Mutational analysis of a minibinder against a haloacid dehalogenase-like hydrolase

The target is a haloacid dehalogenase-like hydrolase from candidate phyla bacteria.

Target sequence: MKTIIFDIDGTITNMWPIEKSVLLGMLRKNTIKEIDEIYQQQTKKTYQIYNKISKEKLTQKEFYRRYNRTFLKLLINNQLPKPAKYTIVNWIISNHNLYHFVYVTGGQRLETKYVLDMLKVSKYFDFTNSLDKSNCRFAKKTGIPYKIIKRRFNNCLVITDSKNDCLGAIKTEITFIKV

Starting binder sequence: DDFDDFDDDELQDRFDDLLDELEDEHGEALENSPRFAALTAALLASDDPKEFRRHVKDLIRELERIRRAAA

In silico complex, binder last:
């Protein structure tokens, strides 16, 4: 059975509204404009945006501990935005019996599960063999996350909207579809 | 090296942050490093999980060398 390796952000949904909500929940003041301005600079990971605005110097590990705690508070209080349903979600629903689905994302496990649950597709994904920040911190452009999946499954296809993800697939000799 | 005592997550974060920094600020120096290319290829070719930490540390050391040389 072919294994489909899905990107999340930009492919299944837009993760930024959720990440922005968590960032706002972590900061002491309303900083929506500052967050949007820094996000548009294209080079900022979420923890770097937080450190720049808060003037703290958290490591990624320290940041994501607080991020996940804040995410859970927002989830319990029903304060997270609903994820947008991108067109590929309908394809996933229609074809889940034909393929083995995993994801590879730079996002956190909690937020990834949230969006897949809200889009009603989480039951179609093999979370045990998927990669997120809880079990792989390498960027997809390095190819390392794709090598990890390729060691487990010998017939893989990457589906992503990202040129950097395609570069990673090329480095590991995995076929891709750029959407 | 200050990262000798890092756990695996901390090593991966260090590498990821250094790689992004160098691509943004010293992209030509990074592209022209045959040692970085060789170390990357060795990591991707390796099937030995016991060697993984060593490969990552070697990559971090090379990125730091490139950064120092470009400063």
């Amino acid at each position: 059975m072919k294994t489909i390796i899905f990107d999340i952000d930009g492919t299944i949904t837009n993760m930024w509204p959720i990440e922005k909500s968590v960032l706002l929940g972590m900061l002491r003041k309303n900083t929506i404009k500052e967050i949007d301005e820094i996000y548009q600079q294209q080079t900022k990971k979420t923890y770097q945006i937080y450190n720049k605005i808060s003037k703290e110097k958290l490591t990624q590990k320290e940041f994501y501990r607080r991020y996940n705690r804040t995410f859970l508070k927002l989830l319990i209080n029903n304060q997270l935005p609903k994820p947008a349903k991108y067109t590929i979600v309908n394809w996933i629903i229609s074809n889940h019996n034909l393929y083995h689905f995993v994801y590879v994302t730079g996002g956190q496990r909690l937020e990834t599960k949230y969006v897949l649950d809200m889009l009603k597709v989480s039951k179609y994904f093999d979370f045990t063999n998927s990669l997120d920040k809880s079990n792989c911190r390498f960027a997809k452009k390095t190819g390392i996350p794709y090598k990890i999946i390729k060691r487990r499954f010998n017939n893989c296809l990457v589906i992503t909207d990202s040129k950097n993800d395609c570069l990673g697939a090329i480095k590991t000799e995995i076929t891709f579809i750029k959407v | 090296d200050d990262f000798d005592d890092f756990d695996d997550d901390e090593l991966q974060d260090r590498f990821d942050d250094l790689l992004d920094e160098l691509e943004d600020e010293h992209g030509e120096a990074l592209e022209n490093s045959p040692r970085f290319a060789a170390l990357t290829a060795a990591l991707l070719a390796s099937d030995d999980p016991k060697e993984f930490r060593r490969h990552v540390k070697d990559l971090i050391r090379e990125l730091e060398r490139i950064r120092r040389a470009a400063a």

All structures and effects described here are computed, and none has been confirmed by experiment.

(1) S46V+F52Q. In the binder, loop residue S46 makes a backbone hydrogen bond to target K147, and F52 in helix 4 packs against target F138. Predicted binding is improved, and this mutant becomes the current lead. V46 keeps the backbone bond, Q52 only grazes F138, and binder F15 gains contact with target T142. These changes do not clearly explain the gain, and neither mutation can be credited alone.

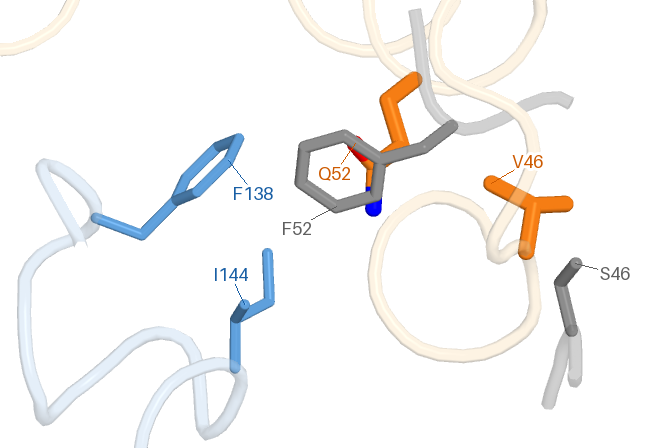
S46V+F52Q near target F138 and I144, with old side chains in gray, new ones in orange and target residues in blue. In every panel, a dashed line is a polar contact in that particular model; the text counts only contacts that most of the models share.

(2) Q12R+D16N. In binder helix 1, Q12 lies against target R137 and F138, while D16 hydrogen-bonds to target Q60 and forms a salt bridge with R137. Predicted affinity is much lower, and no reliable complex emerges. An arginine beside R137 may be repelled, although the mutations are not separated.

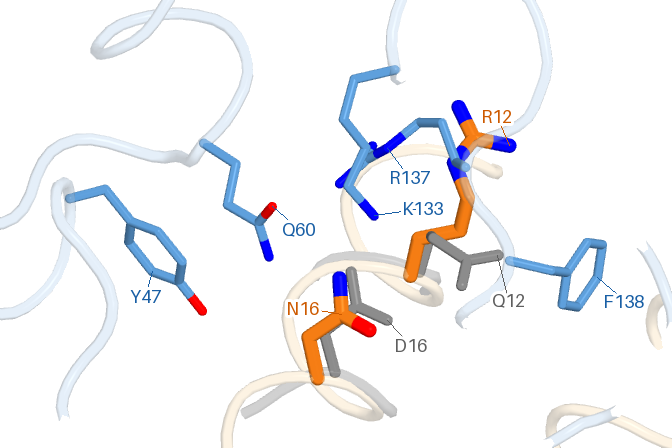
Q12R+D16N overlaid on the lead's pose, with target Q60, R137 and F138.

(3) D20P+L44F. Binder D20 in helix 1 pairs with target K45. Binder L44 in helix 3 contacts target G143, I144, K147, K171 and T172, and its backbone bonds to K147. Predicted binding is sharply reduced, with the binder's placement uncertain. Proline removes a charge and tends to break helices, while phenylalanine may crowd the leucine site.

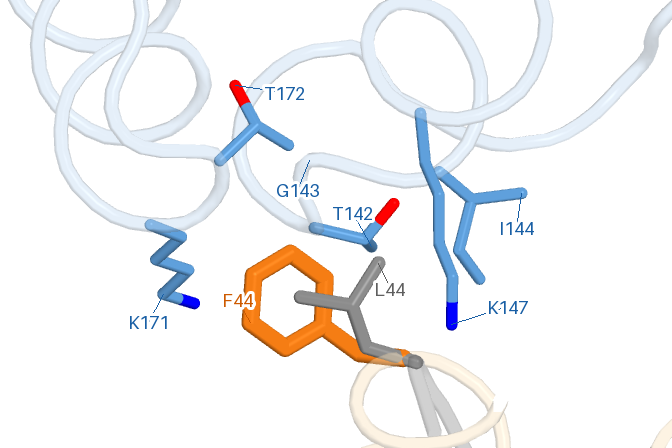
L44F among target G143, I144, K147, K171 and T172.

(4) D13E+A45S. Binder D13 in helix 1 bonds to the backbone of target Q60 and forms a salt bridge with target R137. Binder A45 in helix 3 only brushes target K147. Predicted affinity is far lower, and no dependable pose is found. The longer glutamate may misplace the charge, or serine may weaken the helix.

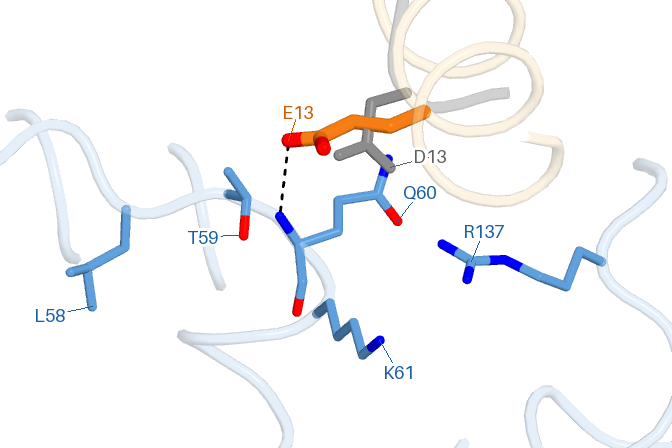
D13E near target Q60, K61 and R137.

(5) T40L+D47W. Binder T40 in helix 3 rests on target K171, and binder loop residue D47 forms salt bridges with target K147 and R151. Predicted binding is essentially unchanged, so the current lead stays. L40 adds contact with target T142, and W47 lies against target K147, I148 and R151. The added packing may offset the lost charge pairs.

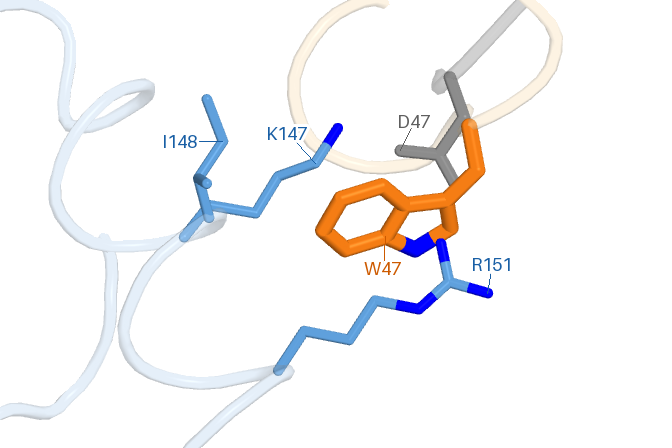
D47W with target K147, I148 and R151.

(6) Q12R+A45S. Binder Q12 contacts target R137 and F138, and binder A45 sits at the margin of target K147. Predicted binding is greatly reduced, without a credible pose. Both mutations have appeared in unfavorable pairs, so either could be responsible, though charge repulsion offers a ready explanation for Q12R.

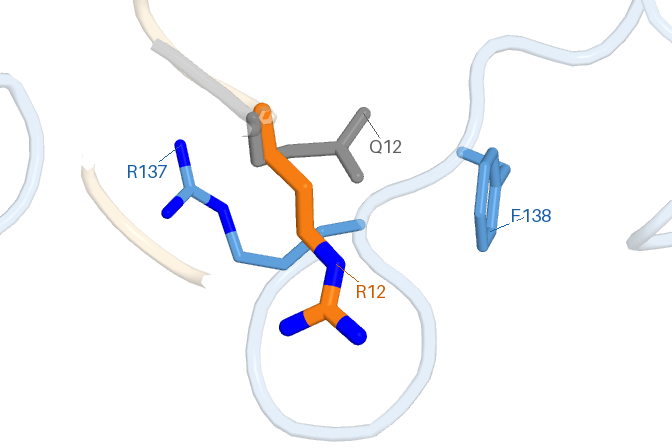
Q12R overlaid on the lead's pose, beside target R137 and F138.

(7) F15Y+L19R. In binder helix 1, F15 touches target T142 and L19 packs against target K141. The mutant has much lower predicted affinity and no well-defined binding mode. Placing arginine next to a lysine is a plausible cause, but this pair alone cannot establish it.

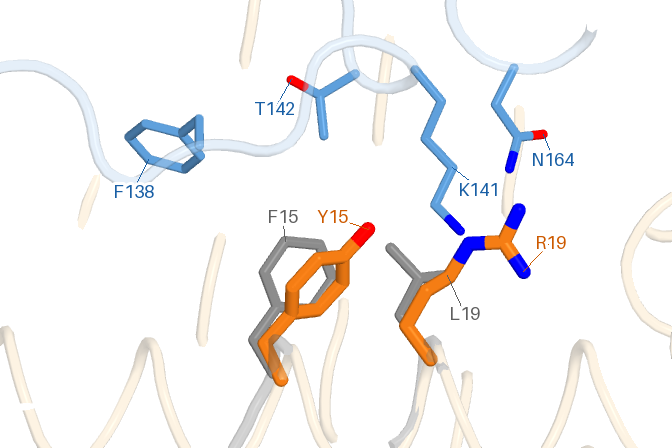
F15Y+L19R overlaid on the lead's pose, with target F138, K141 and T142.

(8) D16N+L43F. Binder D16 engages target Q60 and R137, and L43 in binder helix 3 packs against target F138 and I144. Predicted binding is strongly reduced, and the modelled complex is unreliable. The loss could reflect the removed charge or an aromatic ring too large for the leucine's space.

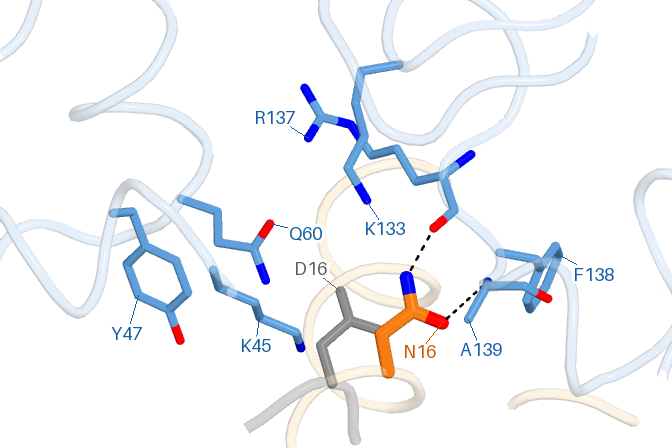
D16N among target Q60, R137, F138 and A139.

(9) F15Y+D16N. Binder F15 contacts target T142, and its neighbor D16 interacts with target Q60 and R137. Predicted affinity is much higher, and the mutant becomes the current lead. Y15 packs against both F138 and T142 of the target. N16 hydrogen-bonds to the backbone of target R137 and A139 and rests on F138 and A139, while binder Q12 regains a bond to the R137 backbone that the starting design had.

An amide can both donate and accept hydrogen bonds, which probably suits this exposed loop backbone. The earlier losses with these mutations may therefore stem from their partners (Q12R, L19R and L43F), or Y15 and N16 may work only together.

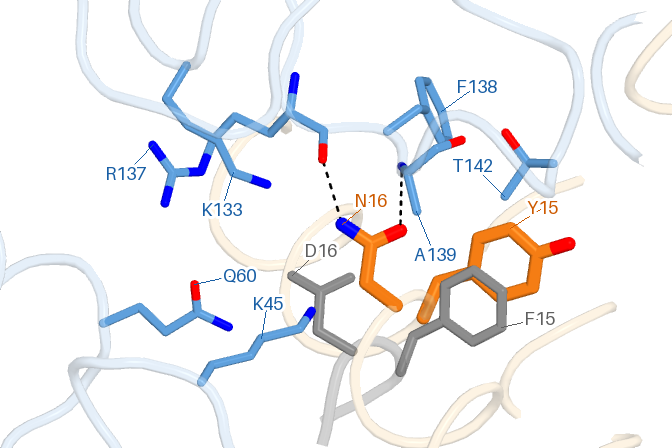
F15Y+D16N with target R137, F138, A139 and T142.

(10) D17E+D20E. In binder helix 1, D17 pairs with target K45 and hydrogen-bonds to target Y47 and Q60, while D20 bridges target K45 and K141. There is no appreciable change in predicted binding, and the current lead is retained. E17 keeps the hydrogen bonds but loses its salt bridge, and E20 pairs only with K45. Flexible target lysines may tolerate longer acids as long as the charge remains.

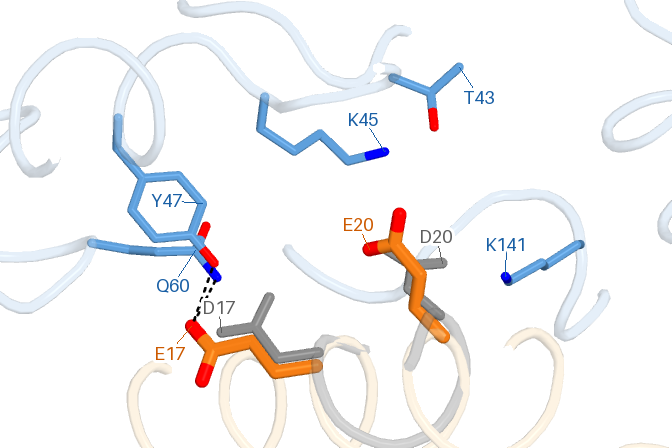
D17E+D20E near target K45, Y47, Q60 and K141.

(11) N16V+L43W. Binder N16 bonds to the backbone of target R137 and A139, and binder L43 contacts target I144. Predicted binding is severely reduced, and no convincing pose results. Valine cannot make side-chain hydrogen bonds, and tryptophan, like phenylalanine before it, may be too bulky at binder position 43.

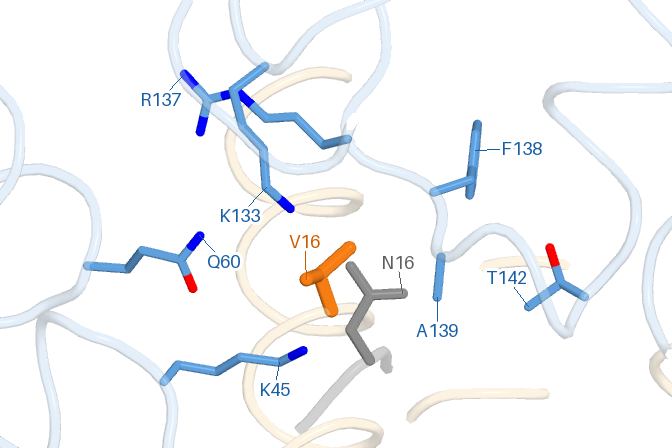
N16V beside target R137, F138 and A139.

(12) N16W+L44Y. Binder N16 sits on the target's R137–A139 loop, while binder L44 packs against target G143 and I144 and makes a backbone bond to K147. Predicted affinity is far lower, with the pose unresolved. Both mutations put large rings where smaller side chains fit closely, so crowding at either site is plausible.

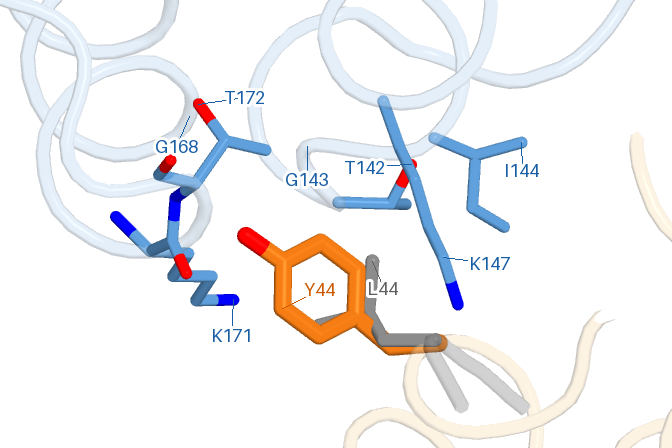
L44Y among target G143, I144, K147 and K171.

(13) D7E+L44V. Binder loop residue D7 forms a salt bridge with target K61, and binder L44 covers target G143 and I144. Predicted binding is markedly reduced. E7 has no persistent target contact, V44 keeps only the backbone bond to target K147, and binder Q12 loses its hold on target R137. Valine is probably too short to replace leucine's packing, though the lost salt bridge may also matter.

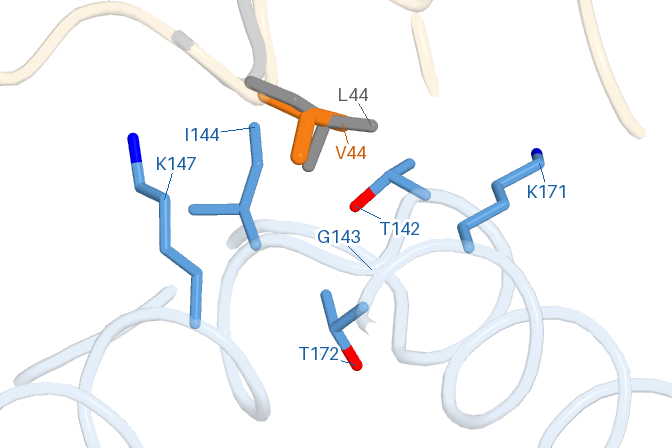
L44V near target G143, I144 and K147.

(14) Y15H+N16Y. Binder Y15 packs against target F138 and T142, and binder N16 hydrogen-bonds to the target loop backbone. Predicted affinity is again much lower. H15 scarcely reaches F138 and T142, while Y16 lies against target K45, F138 and A139 without the backbone bonds. New salt bridges from binder D9 to target R137 and binder D13 to target K133 apparently do not compensate.

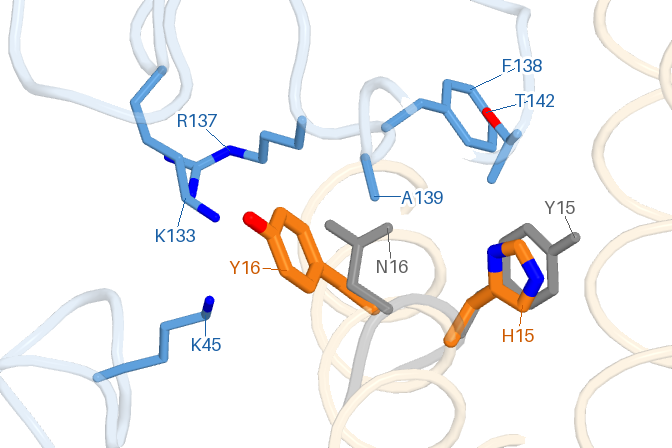
Y15H+N16Y with target K45, F138, A139 and T142.

(15) Q52I+V56T. In the current lead, Q52 and V56 of binder helix 4 both contact target F138. Predicted binding is improved, and both mutations are kept. I52 and T56 still pack against that ring. Binder Q12 gains a hydrogen bond to the F138 backbone, and binder L44 loses its bond to target K147. Isoleucine may suit the aromatic surface better than glutamine, but its effect is not separated from that of V56T.

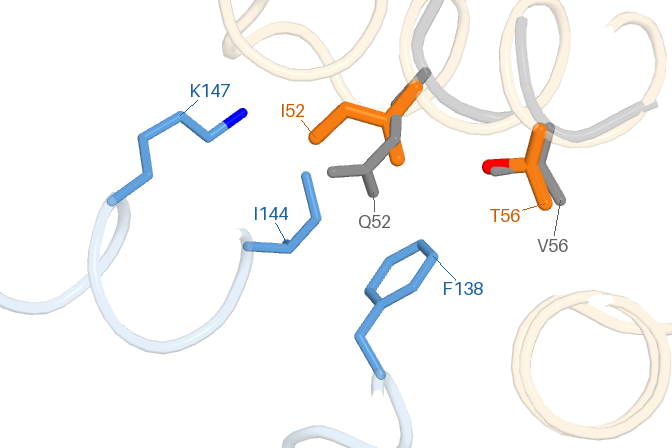
Q52I+V56T with target F138, I144 and K147.

Mutant 15 is the best design overall, with a confidently modelled interface and much higher predicted affinity than the start. It carries F15Y+D16N+S46V+F52I+V56T.

Final binder sequence: DDFDDFDDDELQDRYNDLLDELEDEHGEALENSPRFAALTAALLAVDDPKEIRRHTKDLIRELERIRRAAA

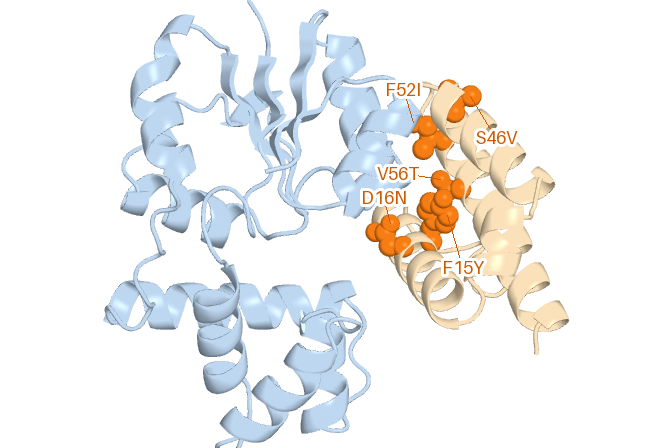
The final complex, with the target in pale blue, the binder in pale orange and side chains that differ from the start as orange spheres.

The predictions favor a binder that surrounds target F138 and hydrogen-bonds to the backbone of the R137–A139 loop. Binder amides Q12 and N16 supply those bonds, while Y15, I52 and T56 pack around the ring. Leucines at binder positions 43 and 44 cover the target's I144 patch. Around this core, binder acids D7, D13, D17, D20, E23 and D47 meet target K61, R137, K45, K141 and R151. Glutamate is tolerated at binder positions 17 and 20, as is T40L+D47W.

Every mutant carries a pair of mutations, so what to avoid is inferred. On the binder, the predictions disfavor arginine at 12 or 19, proline at 20, aromatic rings at 43 or 44, valine at 44, and valine or aromatic replacements for N16. D7E, D13E, Y15H and A45S also appear only in mutants with reduced predicted binding.